# Design review of a minibinder against the PrsA 2 PpiC domain

The target was the PpiC domain of foldase protein PrsA 2 from Streptococcus pyogenes serotype M3.

Target sequence: TPTMTAEIMQFEKEEDAKAALEAVKAEGADFAAIAKEKTIAADKKTTYTFDSGETTLPAEVVRAASGLKEGNRSEIITALDPATSKRTYHIIKVTK

Starting binder: SESRRAFRRRFLRRIRGYYRLYLAEGADPEFAREYLLSQIESVLYFGGKPIEDQRAAERRSVARMERALRAIRARRAAQ

Co-folded model of the target and the binder:
């Protein structure tokens, strides 16, 4: 399967994801900059390169990314975090 | 080679096994159910794929379910 590169923001709270989604919808918004500012991912990691065989990202995130064309952005993707038994919220933009 | 029907039956047995293991290790039943339903969807419900593609999806799902089991055990040990 083709390898893709995507910018991904991760949140623990749905309201934070909703605010970020509105921010990236604004005309002229810089998705990568907003992602770096707002993500709760470890070390503020926002750039991910993977294919459909990826198992360290949530399955819901990999599937959503695989359905996007280059340059397209997802809505809010909800995933389960096995380490915490909680939901996590993600917004994705495929860049390659 | 294994038919799609046999594959589905075998995979669902595996899912039920993971459910029992998760509960035995103290996982929340609603979390376990919701998580395992997502694994069923990732392997079975986007049908029309060749059987080899479904087997690859199964291997990825097993890796994820094993990782989840390790996380559940780790939380139990920390309590």
């Amino acid at each position: 399967t083709p390898t893709m590169t995507a910018e991904i923001m991760q949140f623990e709270k749905e309201e934070d994801a909703k605010a970020a989604l509105e921010a990236v919808k604004a005309e002229g918004a810089d998705f990568a900059a907003i992602a770096k500012e707002k993500t709760i991912a470890a070390d503020k990691k926002t750039t991910y390169t993977f294919d459909s065989g990826e198992t360290t990202l949530p399955a819901e995130v990999v599937r959503a990314a695989s359905g996007l064309k280059e340059g397209n952005r997802s809505e809010i993707i909800t995933a389960l975090d096995p380490a915490t038994s909680k939901r996590t919220y993600h917004i994705i933009k495929v860049t390659k | 080679s294994e038919s799609r029907r046999a594959f589905r039956r075998r995979f669902l047995r595996r899912i039920r096994g993971y459910y029992r293991l998760y509960l035995a290790e103290g996982a929340d039943p609603e979390f376990a159910r919701e998580y395992l339903l997502s694994q069923i969807e990732s392997v079975l419900y986007f049908g029309g794929k060749p059987i080899e593609d479904q087997r690859a999806a199964e291997r990825r799902s097993v890796a994820r379910m094993e990782r989840a089991l390790r996380a559940i055990r780790a939380r139990r040990a920390a309590q």

All structures and binding changes came from a prediction model's assessment of each variant's interface, not from measurement.

Variant 1. The substitution p.Phe7Leu replaced a residue in the binder's first helix that had no lasting target contact. The model found this variant far more likely to bind, and it became the running best. Leu7 also stayed clear of the target, but binder Ser38 and Tyr45 gained contacts with target Arg63, and binder Phe46 with target Ser52. The smaller side chain may have let the helices settle differently.

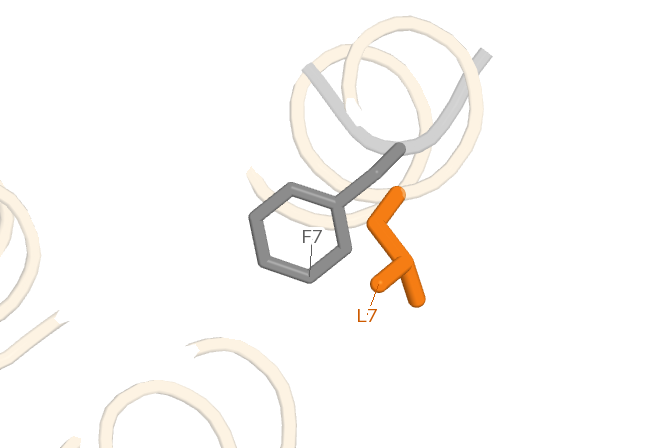
Close-up of p.Phe7Leu, with the old side chain gray and the new one orange; target residues, blue elsewhere, are too distant to appear. Dashes in these pictures mark polar contacts in a single prediction; the discussion ignores those that don't recur across predictions.

Variant 2. In helix 3, p.Arg60His replaced an arginine that hydrogen-bonded to the backbone of target Ser52 and lay against that loop's Ser52, Gly53 and Thr55. Predicted binding became less likely. Histidine still touched Gly53 and Thr55 but lost Ser52, probably for lack of reach.

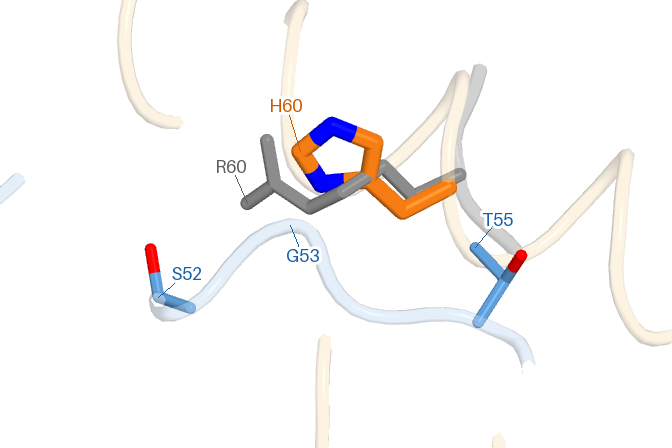
The p.Arg60His site with target Ser52, Gly53 and Thr55.

Variant 3. With p.Tyr45Gln, helix 2 exchanged a ring resting on target Arg63 for an amide. By the model, this variant was less likely to bind. Glutamine only grazed Arg63, suggesting that a broad aromatic face suited the arginine better.

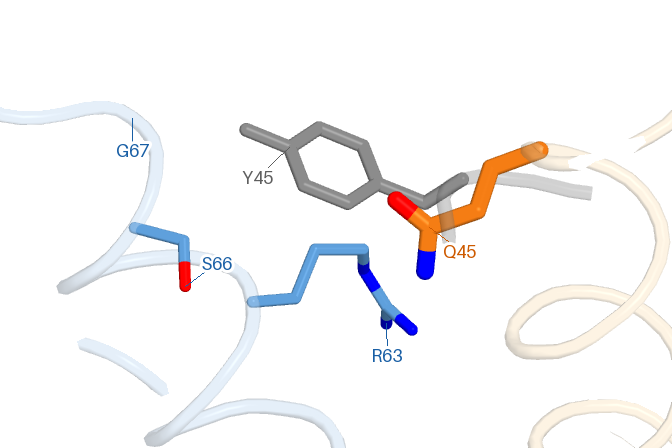
The p.Tyr45Gln site with target Arg63, Ser66 and Gly67.

Variant 4. The neighboring substitution, p.Phe46Gln, replaced a ring that touched target Ser52, Val62, Arg63 and Ser66. The modelled likelihood of binding fell. Glutamine held none of these contacts, probably because a flexible polar chain could not cover the patch as the ring had.

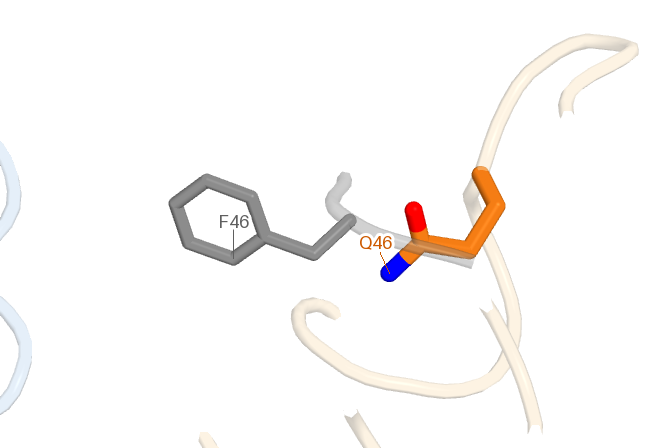
View of p.Phe46Gln, with the old binder overlaid on the new pose and no target residue in range.

Variant 5. Late in helix 3, p.Arg75Ser shortened a residue that hydrogen-bonded to the backbone of target Ala83 and touched Thr84. The model rated binding less likely. Serine scarcely met Ala83 and was presumably too short to secure this loop.

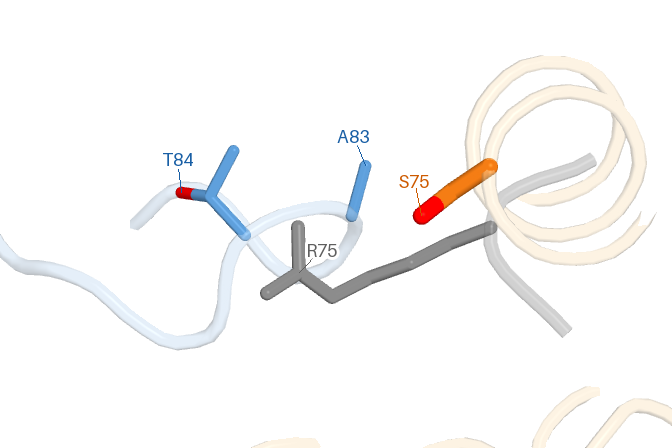
The p.Arg75Ser site with target Ala83 and Thr84.

Variant 6. One turn earlier, p.Ala71Trp enlarged a side chain lying against target Ala83. The variant was predicted to be less likely to bind. Tryptophan reached no additional partner, while binder Ser38 lost hydrogen bonds to target Glu60 and Arg63. The bulk may have disturbed the fit farther along the interface.

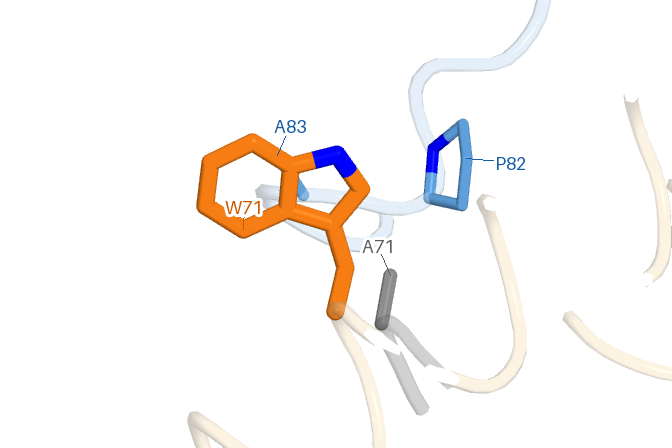
The p.Ala71Trp site with target Pro82 and Ala83.

Variant 7. Here p.Ser42Val, at a helix 2 position grazing target Ala59 and Arg63, accompanied p.Ala71Leu, opposite target Ala83. Together they made binding less likely in the model. Valine remained marginal, leucine added target Pro82, and binder Phe46 lost target Ser52 and Val62. Bulk at position 71 may again have hurt, although neither substitution was isolated.

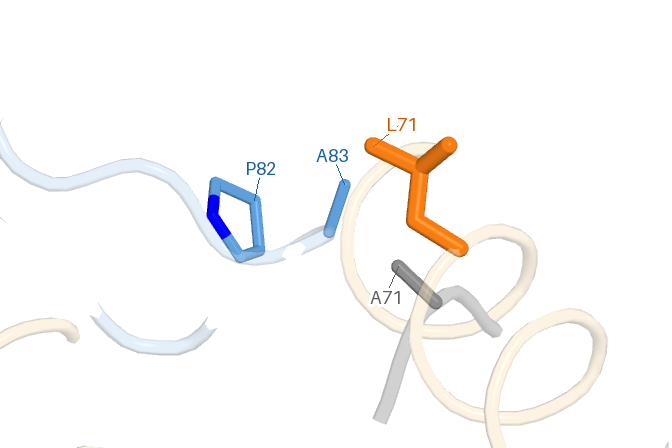
The p.Ala71Leu site with target Pro82 and Ala83.

Variant 8. The substitution p.Arg60Met put an uncharged chain in place of the arginine that met target Ser52, Gly53 and Thr55. Binding became far less likely, by the model. Methionine touched only Gly53, suggesting that length without a good hydrogen-bonding group was insufficient for this polar loop.

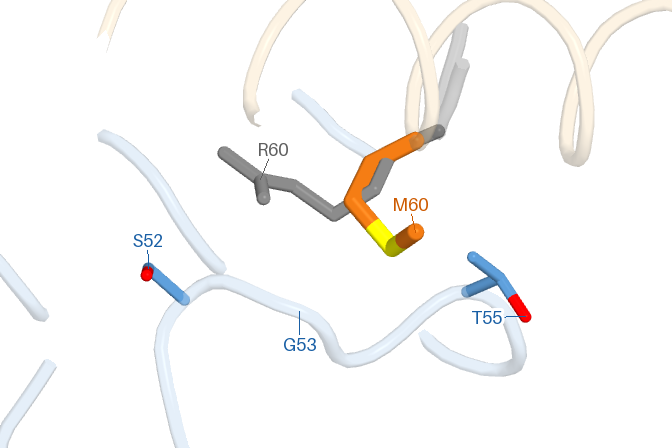
The p.Arg60Met site with target Ser52, Gly53 and Thr55.

Variant 9. In helix 2, p.Tyr35Phe removed the hydroxyl from a ring touching target Leu80 and Pro82, while p.Arg55Leu changed a helix 3 residue without stable target contacts. The model judged the pair more likely to bind, and both joined Leu7 in the running best. Phe35 kept only Pro82, Leu55 stayed off the interface, and binder Glu30 gained a salt bridge to target Arg87. A less polar ring beside proline or a steadier helix 3 could each have contributed.

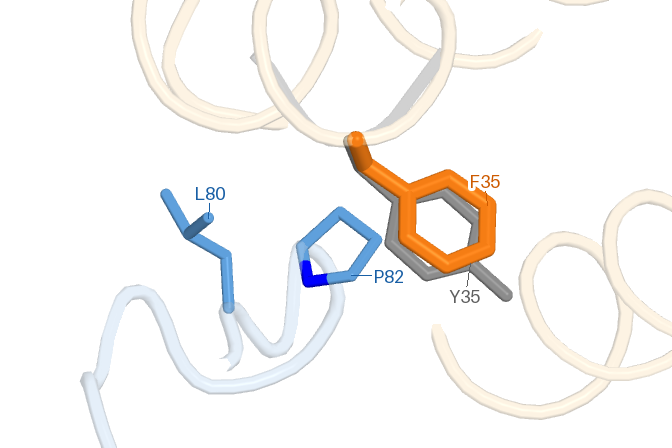
The p.Tyr35Phe site with target Leu80 and Pro82.

Variant 10. The pair p.Ser42Phe and p.Arg60Glu replaced a serine that by then hydrogen-bonded to target Arg63 and the arginine bonded to target Ser52. The predicted likelihood of binding was essentially unchanged, and neither was kept. Phe42 lay against target Ser52, Ala59 and Val62, while binder Glu60 hydrogen-bonded to Ser52 and touched Gly53. Either that bond or the added ring may have compensated for the missing arginine.

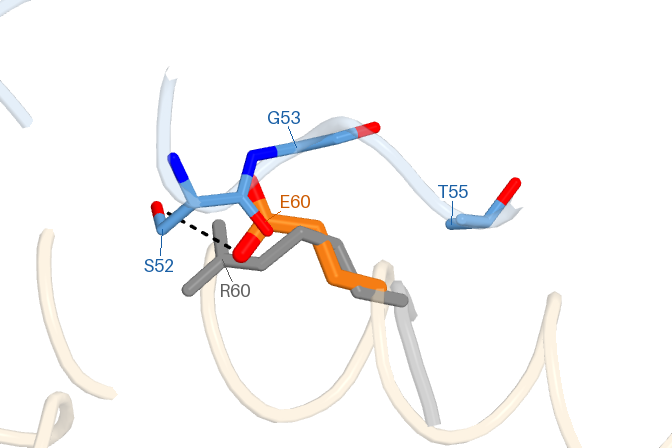
The p.Arg60Glu site with target Ser52, Gly53 and Thr55.

Variant 11. In the loop between helices 2 and 3, p.Pro50Gly replaced a proline with no persistent target contact. This variant was more likely to bind, by the model, and became the running best. Glycine made no lasting contact either, but binder Arg67 gained packing against target Thr55. A more flexible loop may have helped helix 3 settle.

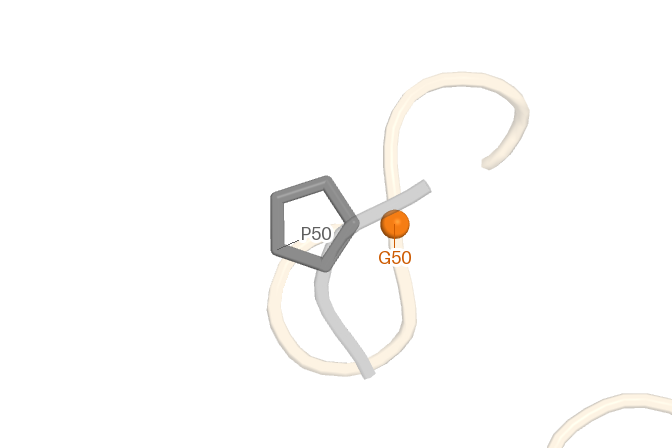
The p.Pro50Gly site, with no target residue near enough to show.

Variant 12. The substitution p.Ala27Trp enlarged a loop residue that grazed target Pro82, and p.Tyr45Glu replaced the ring on target Arg63. The modelled chance of binding dropped. Trp27 touched Pro82 and hydrogen-bonded to target Ser85, while Glu45 met Arg63 without forming a salt bridge. Losing the tyrosine may have mattered, but binder Phe31 also lost target Lys86 and Arg87.

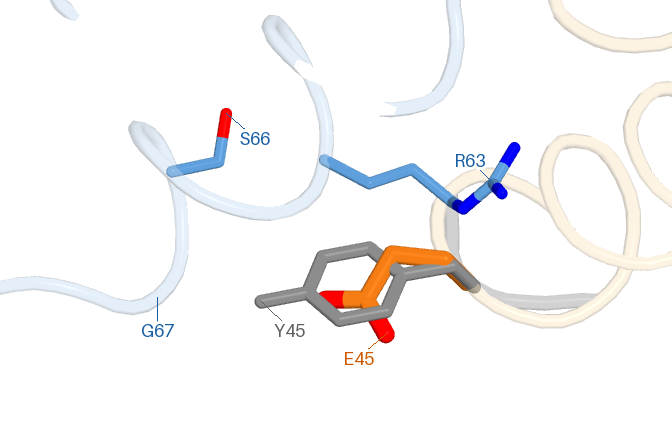
The p.Tyr45Glu site with target Arg63, Ser66 and Gly67.

Variant 13. With p.Tyr45Val, the same ring on target Arg63 became a short, branched side chain. The model considered binding less likely. Valine had no stable target contact, and binder Ser38 lost its bonds to Arg63, so hydrophobicity without reach appeared inadequate.

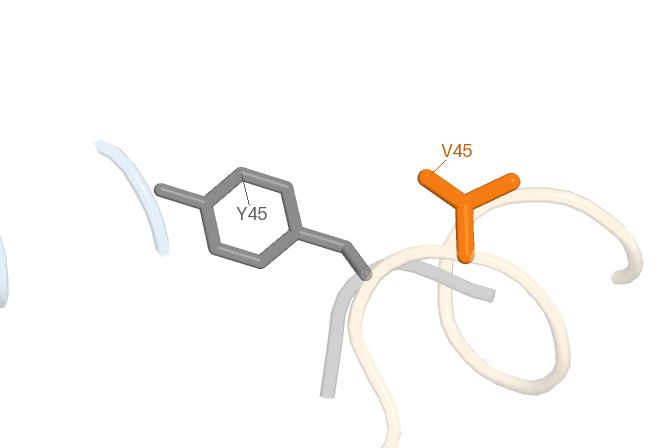
View of p.Tyr45Val, with the old binder overlaid on the new pose and no target residue in range.

Variant 14. In helix 2, p.Glu34Thr replaced a glutamate lying against target Leu80. The result was less likely to bind, according to the model. Threonine kept that contact, but binder Phe31 lost target Arg87 and binder Ile72 lost target Ala83. Threonine's poorer fit to helices was one possible cause.

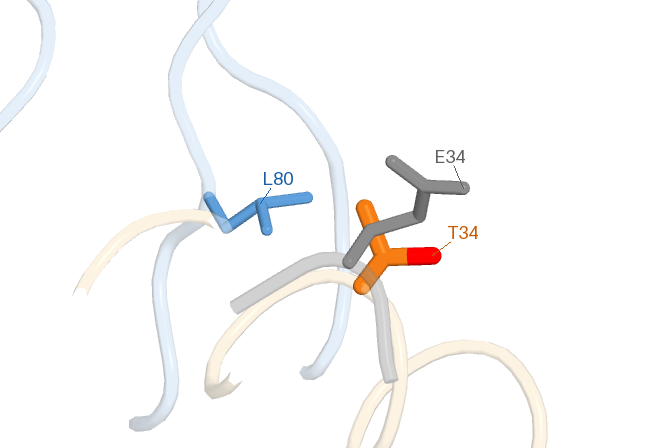
The p.Glu34Thr site with target Leu80.

Variant 15. The substitution p.Ser42Gln lengthened a side chain hydrogen-bonded to target Arg63. The predicted likelihood of binding fell sharply. Glutamine touched and hydrogen-bonded to both Arg63 and target Ala59, so its own contacts did not explain the result. The cost may have lain elsewhere, as binder Glu41 lost Arg63 and binder Glu30 lost its salt bridge.

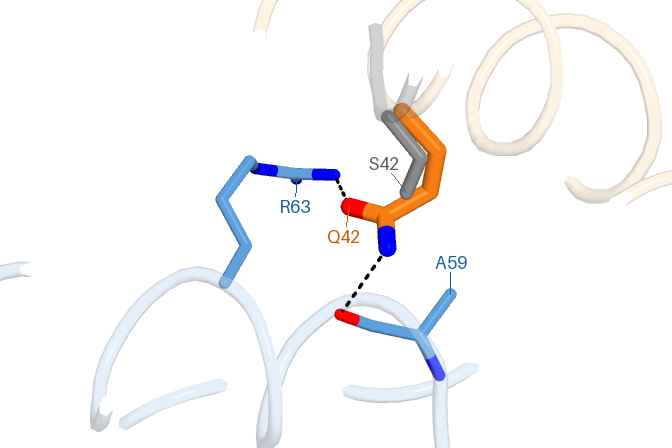
The p.Ser42Gln site with target Ala59 and Arg63.

Variant 16. With p.Phe35Arg, a charged chain replaced the ring on target Pro82. The model found binding far less likely. It could not place the binder reliably, leaving the new contacts unknown. A charge was plausibly unwelcome beside the target's nonpolar Leu80 and Pro82.

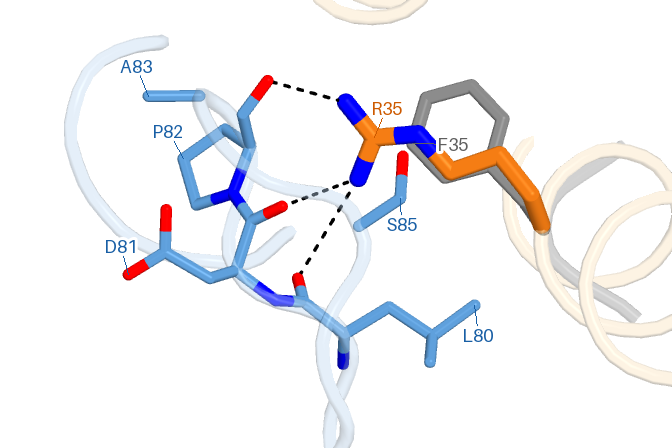
The p.Phe35Arg site with target Leu80, Asp81, Pro82, Ala83 and Ser85.

Variant 17. The pair p.Glu41Gln and p.Ser42Asp moved a negative charge between two helix 2 positions that both contacted target Arg63. In the prediction, binding was much less likely. Gln41 hydrogen-bonded to Arg63 and Asp42 formed a salt bridge with it, but binder Arg64 and Arg67 each lost a contact with target Thr55. The local gains may have come at the expense of helix 3.

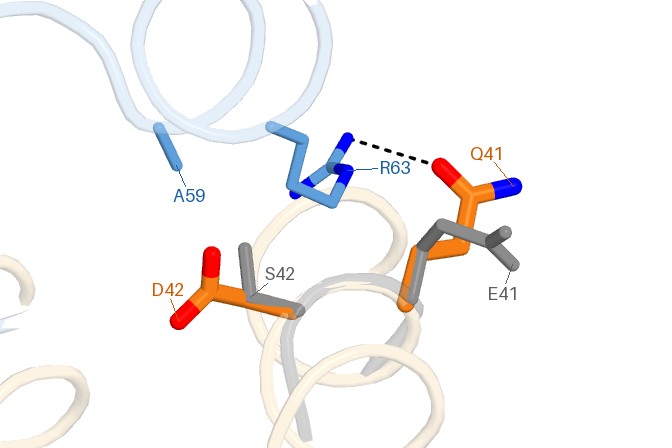
The p.Ser42Asp and p.Glu41Gln sites with target Ala59 and Arg63.

Variant 18. Here p.Asp28Tyr changed a loop residue that skimmed target Ser85, and p.Arg60Leu replaced the arginine on target Ser52, Gly53 and Thr55. This variant was far less likely to bind, by the model. Neither new residue held a target contact, and the binder shifted position. Losing the Ser52 hydrogen bond was a plausible cause, although Tyr28 could have contributed.

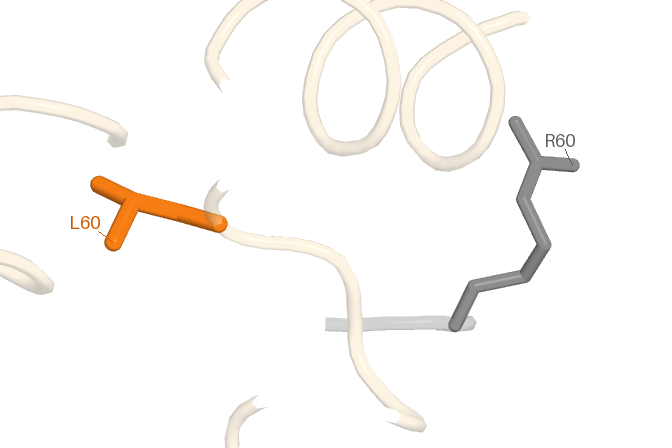
View of p.Arg60Leu, with the old binder overlaid on the new pose and no target residue in range.

The best design overall was variant 11, carrying p.Phe7Leu, p.Tyr35Phe, p.Pro50Gly and p.Arg55Leu. The model placed its interface confidently and rated it far more likely to bind than the starting binder.

Final binder: SESRRALRRRFLRRIRGYYRLYLAEGADPEFAREFLLSQIESVLYFGGKGIEDQLAAERRSVARMERALRAIRARRAAQ

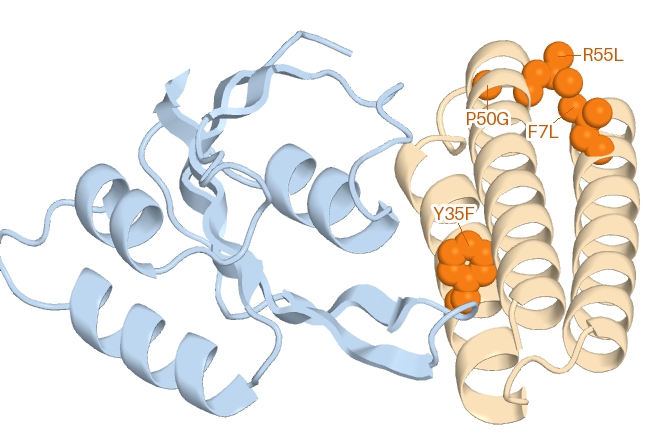
The final complex, with the target pale blue, the binder pale orange and the substituted side chains as orange spheres.

On binder helix 2, the predictions favored aromatic rings at positions 45 and 46 against the target helix bearing Arg63, with Ser38 and Ser42 supplying hydrogen bonds and Glu41 packing alongside. Binder Phe31, Glu34 and Phe35 covered the target stretch from Leu80 to Arg87, with Glu30 adding a salt bridge. On helix 3, they favored long hydrogen-bonding side chains: Arg60 for target Ser52 and Arg75 for target Ala83. Binder Arg64 and Arg67, which were never varied, held the target backbone around Thr55.

The predictions disfavored nonpolar residues at binder position 60, arginine at 35, threonine at 34 and bulk at 71, and extra polar contacts at 42 brought no benefit. Every predicted gain included a substitution away from the interface, which pointed toward preserving the contact residues while adjusting the scaffold behind them.